Student: The target is pyridoxamine 5'-phosphate oxidase from Geodermatophilaceae, with this sequence: MPTTDPDRRHEALVREDCLRLLATTAIGRLAYTQAALPVVRPVSFSLDGDEVLIPATPGSPLLGAVRGSVVAFEADAYDAIARTGWTVTVIGPSRVLGGLPRPDLCLIAVHQGLVRGWRTCAPPLG

The starting minibinder is: NNEDEETRRKIKLFIKLIFFQIEYFFKKREENGDDSEEALKKFIKKILKKIKRFLKALKKRRQ

Predicted structure:
Amino acid sequence: MPTTDPDRRHEALVREDCLRLLATTAIGRLAYTQAALPVVRPVSFSLDGDEVLIPATPGSPLLGAVRGSVVAFEADAYDAIARTGWTVTVIGPSRVLGGLPRPDLCLIAVHQGLVRGWRTCAPPLG
Amino acid sequence: NNEDEETRRKIKLFIKLIFFQIEYFFKKREENGDDSEEALKKFIKKILKKIKRFLKALKKRRQ
Repeated sequence: MPTTDPDRRHEALVREDCLRLLATTAIGRLAYTQAALPVVRPVSFSLDGDEVLIPATPGSPLLGAVRGSVVAFEADAYDAIARTGWTVTVIGPSRVLGGLPRPDLCLIAVHQGLVRGWRTCAPPLG
Repeated sequence: NNEDEETRRKIKLFIKLIFFQIEYFFKKREENGDDSEEALKKFIKKILKKIKRFLKALKKRRQ
């Protein structure tokens, strides 16, 4: 397992643990291609079945950019007191859901195709 | 400088997104037992087209 800090433990998480951690937070980041360039933007999200659901405004350029494309969704958390954190990345095709009871709302559904994550723990304070 | 650093960040993110696409494509091939050479060639062409478009867009943005 690669690490970015030799004094810090990185533990790979199994899919089930990744999804459980994602359920504890509501804000993440969506990475995709728009007009041939990569874009990352903060998004709110929820989990439903095997998908990550991301609310979006109808008419947003985001919708055309992600529709039918493989995108990446990522969330993380860090507890500064415990000095532990986690990062989870979800990679999969996205689709756009319309016809919701709210005309001002669309949903982007990212399939949980590849799910992986890491938990990081700082060395004990000495 | 800041412009060079921003360009490096975009390149790193683009490469990361390309690898995600490749990784997902091969995961689906394995799951479906699909070893179609035609599908592989089509996917490779798609990736190369994305790279070409990215480089063109990156060059245009720096003008």

What is the site like?

Tutor: It is a largely nonpolar surface of strands with an adjoining loop. Every structure and outcome here is computed, not measured. The binder's first helix runs from target Pro38 and Val40, across Val70, Ala72 and Ile91, to Leu114 and Arg116. Its second helix covers target Leu37 and Pro38.

Student: The first mutant has F20Y and K50Q. Binder Phe20 rests on target Ala72 and Ile91, while Lys50 has no lasting contact. What happens?

Tutor: It outperforms the start in silico and becomes the baseline, the design that further changes build on. Tyr20 keeps both partners, and Gln50 stays off the target. Tyrosine may suit the patch by keeping the ring while adding a polar tip, but either change could be responsible.

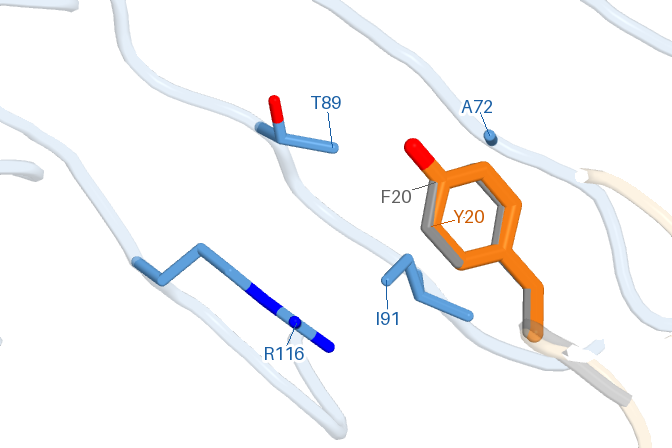
F20Y near target Ala72, Thr89, Ile91 and Arg116, with the old side chain gray, the new one orange and target residues blue. Each close-up shows one of several predicted models, with close polar atoms joined by dashes; a bond that most other predictions lack is treated as absent in the text.

Student: What about L13D, F14R, L17M and R53Y? Binder Leu13, Phe14 and Leu17 surround target Pro38, and Arg53 grazes target Ala36.

Tutor: This mutant is predicted to bind far worse, and it has no reliable placement on the target. Putting charges into a nonpolar cluster is a plausible cause, since they are costly to remove from water.

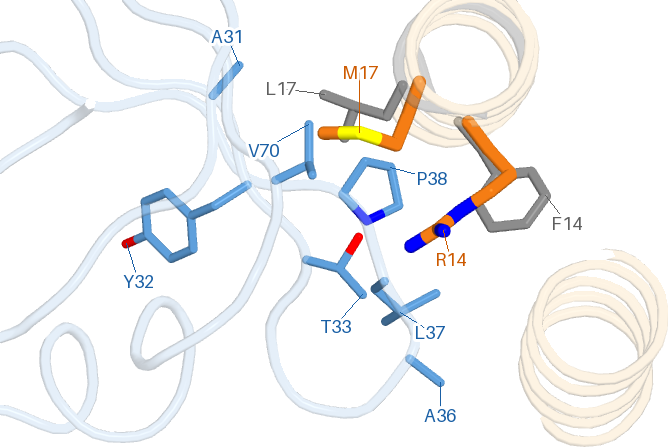
L17M and F14R laid onto the baseline pose, with target Ala31, Tyr32, Thr33 and Pro38.

Student: Take L13R, F14M, L17F and Q21F. That is the same trio around target Pro38, plus binder Gln21, which lies against target Val70.

Tutor: It is a much poorer predicted binder, with an uncertain pose. Arginine may be unwelcome beside target Pro38 and Val40, and the added rings may crowd the helix face.

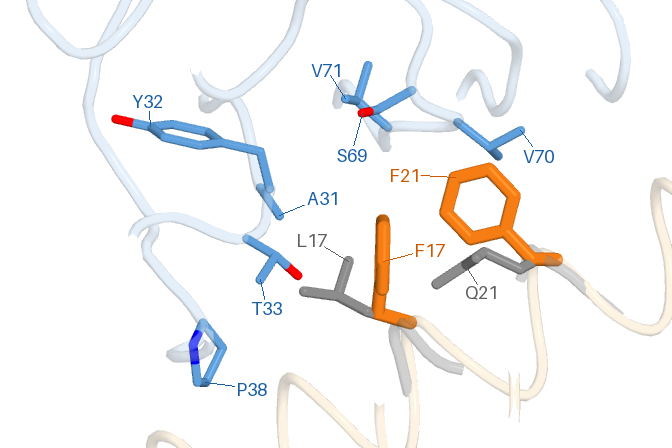
L17F and Q21F overlaid on the baseline pose, near target Tyr32, Pro38 and Val70.

Student: And F14Y, L17M, Y20F and F54Q? Binder Phe14, Leu17 and Phe54 all meet target Pro38, while Tyr20 covers target Ala72 and Ile91.

Tutor: It underperforms badly in silico, leaving no trustworthy contacts to read. Phe20 is compatible with a pose in the starting design, so I suspect the changes around target Pro38, such as trading a ring for polar glutamine.

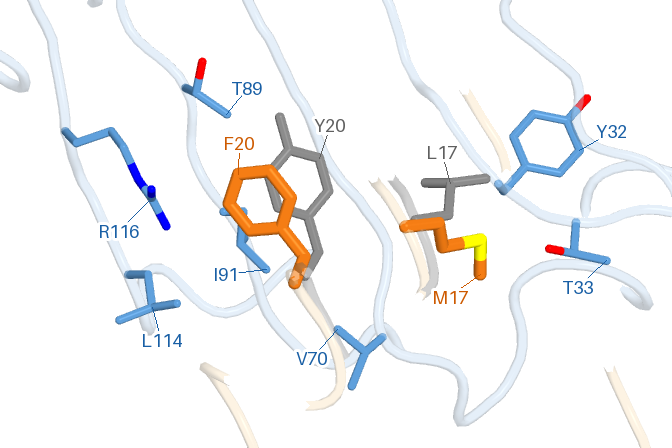
L17M and Y20F on the baseline pose, with target Tyr32, Thr33, Thr89 and Ile91.

Student: How do Q21R and K27H fare? Binder Gln21 touches target Val70, and Lys27 lies along target Gly113 and Leu114.

Tutor: The pair is predicted to bind far worse, and no convincing arrangement emerges. A long, charged arginine may fit poorly beside target Val70, though this mutant cannot separate the changes.

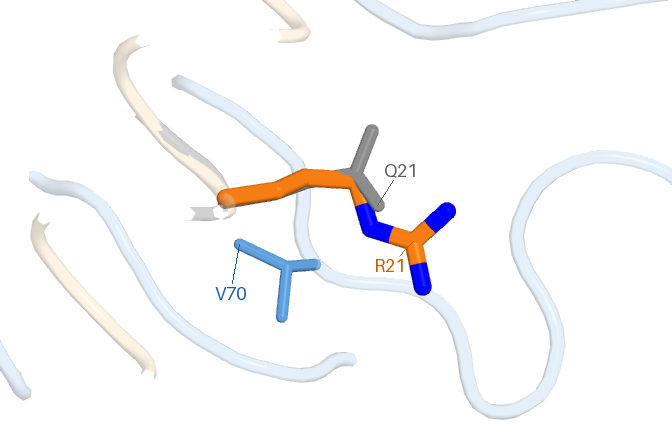
Q21R laid onto the baseline pose beside target Val70.

Student: On the second helix, consider F54L and L58W. Binder Phe54 sits on target Leu37 and Pro38, while Leu58 has no regular partner on the target.

Tutor: In silico it underperforms by a wide margin, and its position is unresolved. Leucine may cover that patch less well than a ring, or the bulky tryptophan may disturb how the helices fit together.

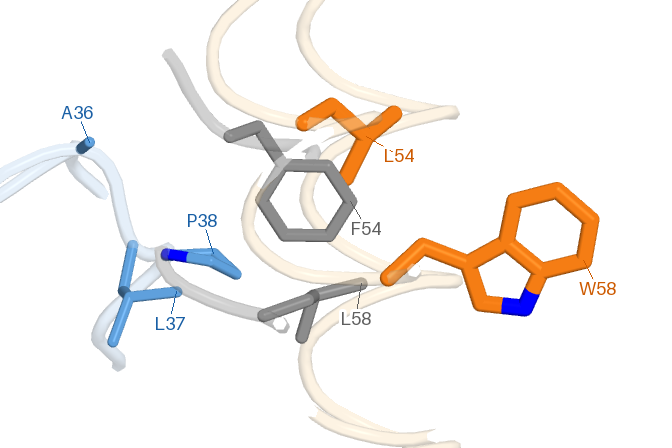
F54L and L58W overlaid on the baseline pose, with target Ala36, Leu37 and Pro38.

Student: What of L13F, L17Y, Y24H and F54V? Binder Leu13, Leu17 and Phe54 share target Pro38, and Tyr24 lies over target Val70, Gly92 and Pro93.

Tutor: That makes a far poorer predicted binder, without a dependable pose. Enlarging two side chains and shrinking two others probably spoils the match in shape.

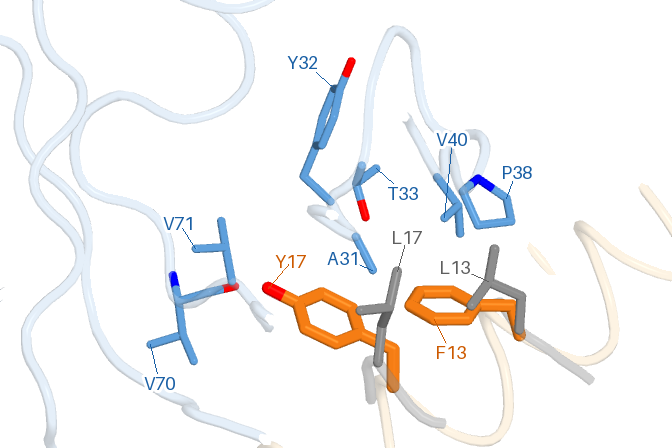
L13F and L17Y on the baseline pose, near target Ala31, Tyr32, Pro38 and Val40.

Student: Suppose the changes are F14Y and R53E. Binder Phe14 rests against target Pro38, and Arg53 only brushes target Ala36.

Tutor: The mutant is predicted to bind worse. Tyr14 and Glu53 make the same contacts as their predecessors, so the contacts don't explain it. One possibility is that the added hydroxyl is awkward in a nonpolar spot.

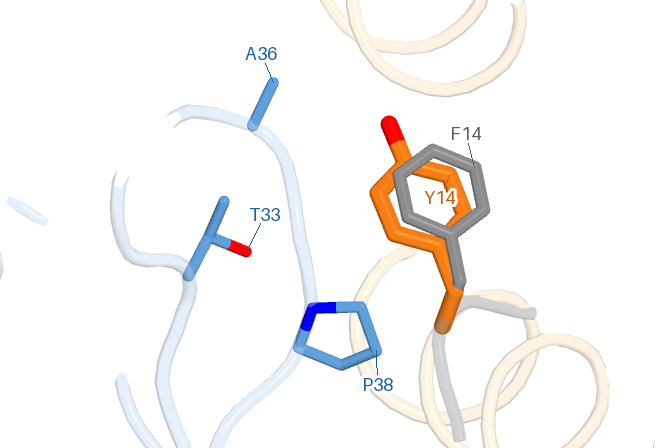
F14Y with target Thr33, Ala36 and Pro38.

Student: How about K27H with K41L? Binder Lys27 meets target Gly113 and Leu114, and Lys41 makes no consistent contact.

Tutor: It is level with the baseline in silico and is not kept. His27 retains target Leu114 but not Gly113, and Leu41 stays off the interface. Histidine seems tolerated, which points toward arginine as the trouble in the Q21R and K27H pair.

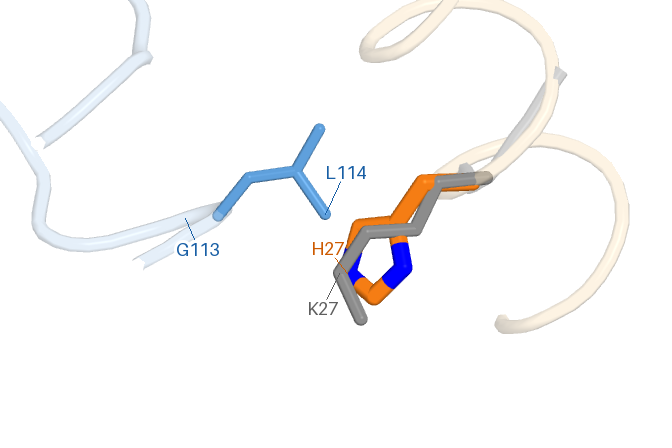
K27H beside target Gly113 and Leu114.

Student: Then K10L and Q21R? Binder Lys10 skims target Pro38, and Gln21 leans on target Val70.

Tutor: It is predicted to bind about as well, so the baseline stays. The pose differs, however: Leu10 meets target Pro42 and Val43, and Arg21 meets target Ser46. This gives no evidence that arginine fits beside target Val70.

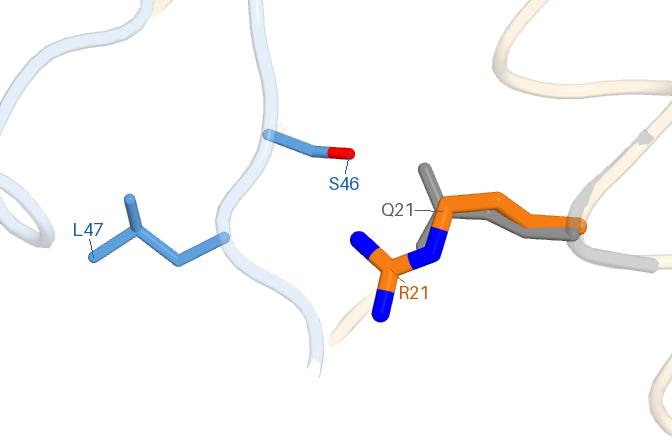
Q21R near target Ser46 and Leu47, with the old binder laid onto the new pose.

Student: Consider E3L, F14N, Y20D and K27H. Binder Glu3 has no stable contact, Phe14 touches target Pro38, Tyr20 target Ala72 and Ile91, and Lys27 target Gly113 and Leu114.

Tutor: This one underperforms heavily in silico and cannot be placed with confidence. Replacing two rings with small polar groups likely strips nonpolar cover from both patches.

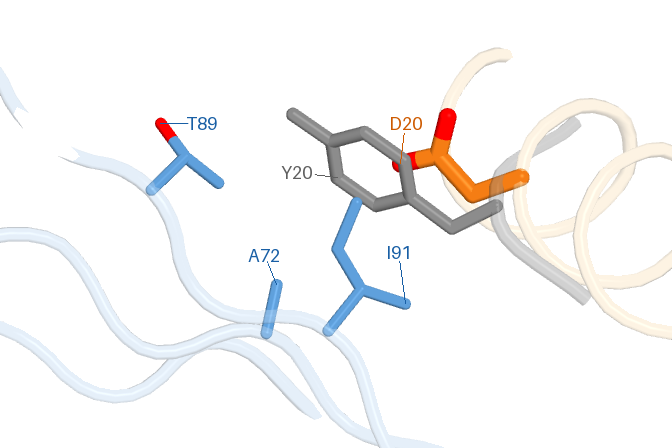
Y20D overlaid on the baseline pose, with target Ala72, Thr89 and Ile91.

Student: What about K10L, K27H, R53D and R61L? Binder Lys10, Arg53 and Arg61 lightly touch target Pro38, Ala36 and Leu37 respectively, and Lys27 lies on target Gly113 and Leu114.

Tutor: It is a better predicted binder, and all four changes enter the baseline. Leu10 now settles against target Pro38 and Leu61 against target Leu37. His27 holds target Leu114, while Asp53 only grazes target Ala36. The leucines plausibly extend the nonpolar cluster where charged side chains offered little, but neither is tested alone.

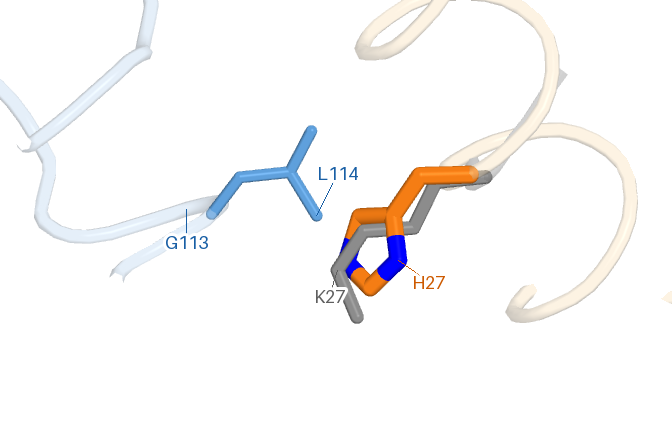
K27H with target Gly113 and Leu114.

Student: From that baseline, take L13K and Y20M. Binder Leu13 contacts target Pro38 and Val40, and Tyr20 now spans target Ala72, Thr89 and Ile91.

Tutor: It underperforms in silico. Lys13 keeps target Pro38 but loses Val40, and Met20 loses target Thr89, although binder Glu23 gains target Leu114. Thinner coverage of the strands at either position may be the cost.

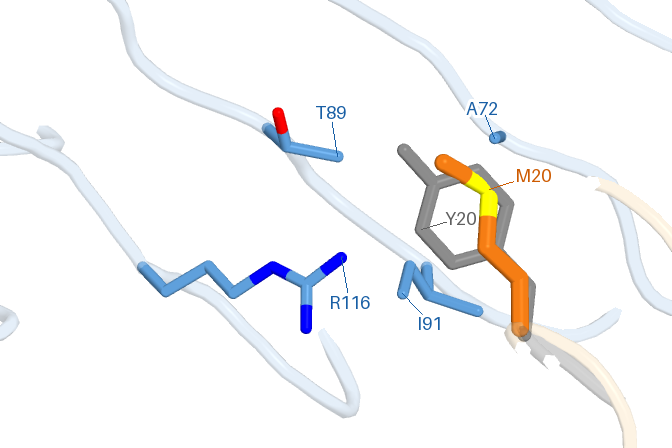
Y20M near target Ala72, Thr89, Ile91 and Arg116.

Student: And Y24W with L61A? Binder Tyr24 covers target Val70, Gly92 and Pro93, and Leu61 sits on target Leu37.

Tutor: Predicted binding is about the same, and neither change is carried forward. Trp24 keeps target Val70 and Pro93, exchanging Gly92 for His111 and Gly113, while Ala61 falls short of the target. Both changes could be harmless, or a gain could offset a loss.

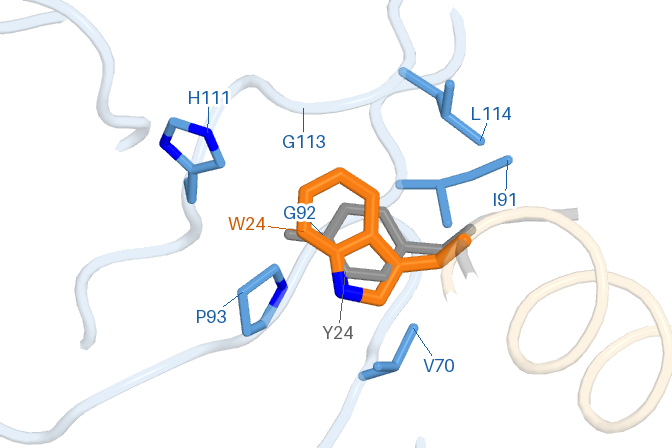
Y24W among target Val70, Gly92, Pro93, His111 and Gly113.

Student: Here are F14L, L17A, E23L and A57R. Binder Phe14 touches target Pro38, and Leu17 target Ala31, Tyr32 and Pro38. Binder Glu23 forms a salt bridge with target Arg116, and Ala57 meets target Leu37.

Tutor: Together they are predicted to bind far worse. Leu14 and Leu23 make only glancing contact, Ala17 makes no steady one, and binder Gln21 leaves target Val70. Arg57 lies on target Ala36 and Leu37, and binder Lys16 gains a salt bridge to target Glu74. Those additions apparently cannot replace the central packing and the original salt bridge.

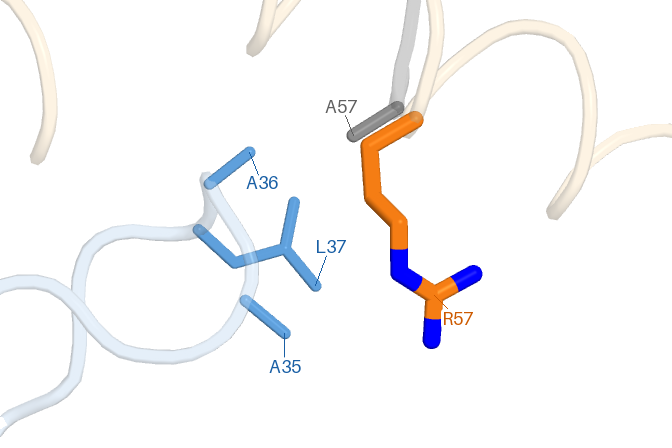
A57R beside target Ala35, Ala36 and Leu37.

Student: What happens with L10W and F14K? Binder Leu10 and Phe14 both press against target Pro38.

Tutor: The result is a much poorer predicted binder. Trp10 shifts to target Leu37, while Lys14 still touches target Pro38 and hydrogen bonds to target Thr33. That bond may not repay swapping a ring for a charge, and tryptophan's bulk could also contribute.

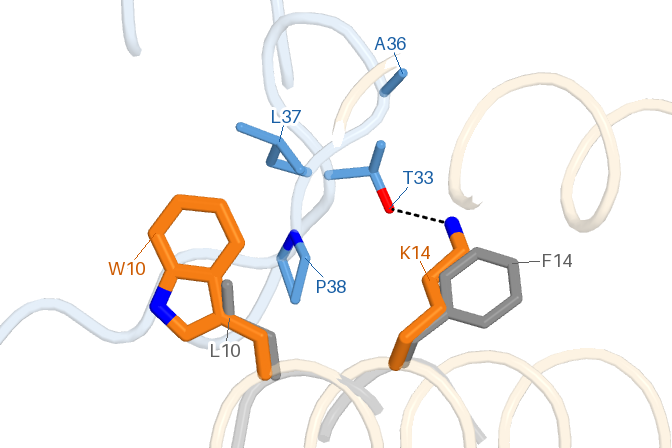
F14K and L10W with target Thr33, Ala36, Leu37 and Pro38.

Student: How about F14Y and L17F? Binder Phe14 is on target Pro38, and Leu17 on target Ala31, Tyr32 and Pro38.

Tutor: In silico, it underperforms the baseline. Both positions keep their partners, Phe17 adds target Val39 and Val40, and binder His27 hydrogen bonds to the backbone of target Gly113. Binder Gln21, however, loses target Val70. The larger ring may nudge the helix, or Tyr14 may be unfavorable, as suspected earlier.

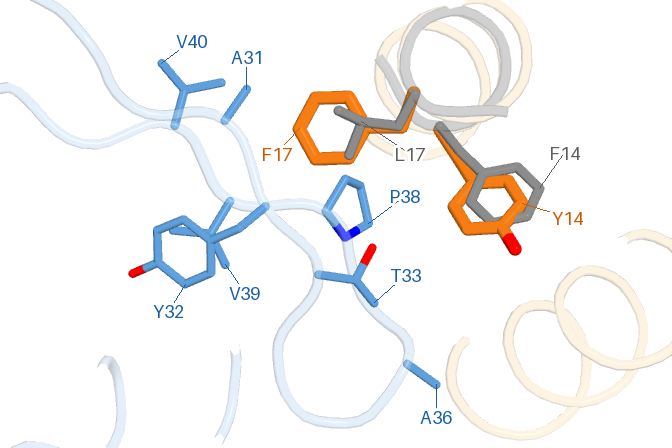
L17F and F14Y near target Ala31, Tyr32, Pro38, Val39 and Val40.

Student: And L17Q with Q21I? Binder Leu17 nestles among target Ala31, Tyr32 and Pro38, and Gln21 touches target Val70.

Tutor: It is a comparable predicted binder, so the baseline is unchanged. Gln17 stays against target Tyr32 and Pro38 and hydrogen bonds to the Tyr32 backbone and to Thr33. Ile21 scarcely reaches target Val70, and binder Glu23 gains packing against target Leu114 and Arg116. Glutamine probably fits at position 17 because its amide finds partners to replace water.

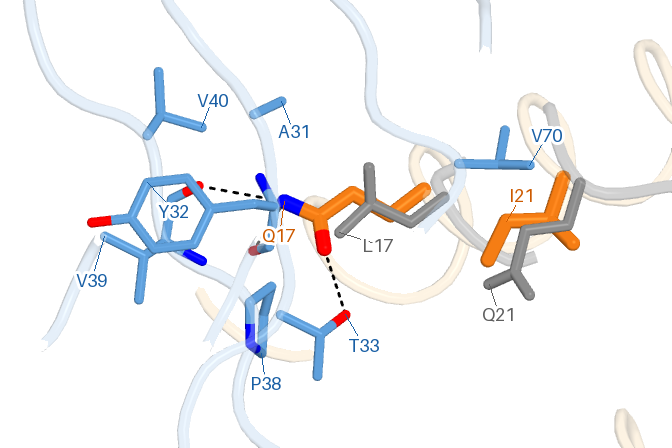
L17Q and Q21I with target Tyr32, Thr33, Pro38 and Val70.

Student: Which design comes out best overall?

Tutor: The baseline carrying F20Y and K50Q together with K10L, K27H, R53D and R61L. It is predicted to bind better than the start, and its interface is modelled with confidence. Its sequence is: NNEDEETRRLIKLFIKLIFYQIEYFFHKREENGDDSEEALKKFIKKILKQIKDFLKALKKLRQ

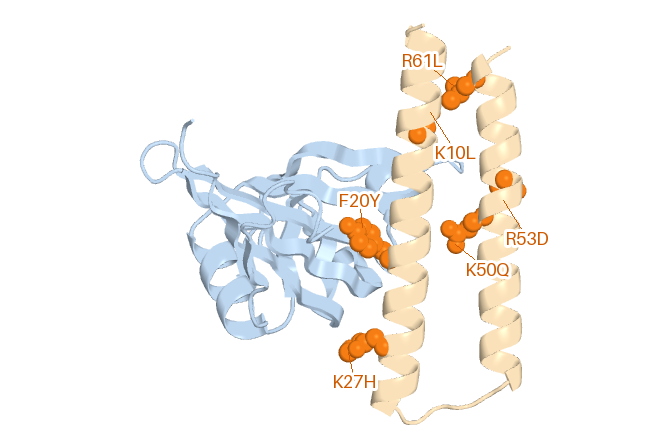
The whole final complex, with the target pale blue, the binder pale orange and side chains that differ from the start as orange spheres.

Student: So what does this target want from a binder?

Tutor: The predictions favor a nonpolar cluster around target Leu37, Pro38 and Val40, built from binder Leu13, Phe14, Leu17 and Phe54, with Leu10, Ala57 and Leu61 at its rim. Every mutant replacing Phe14 or Phe54 underperforms in silico, though always alongside other changes. Position 17 seems to suit a medium-sized side chain, either leucine or a hydrogen-bonding glutamine.

Farther along, they favor aromatic rings on the binder: Tyr20 over target Ala72, Thr89 and Ile91, and tyrosine or tryptophan at position 24 over target Val70 and Pro93. Binder Gln21 beside target Val70 and Glu23 paired with target Arg116 complete the face, while position 27 accepts lysine or histidine.

They disfavor charges at binder positions 13, 14 and 20, arginine at 21 in this pose, and resizing several central side chains at once. Extra contacts alone are a poor guide, because mutants that gain them while disturbing the central packing are still predicted to bind worse.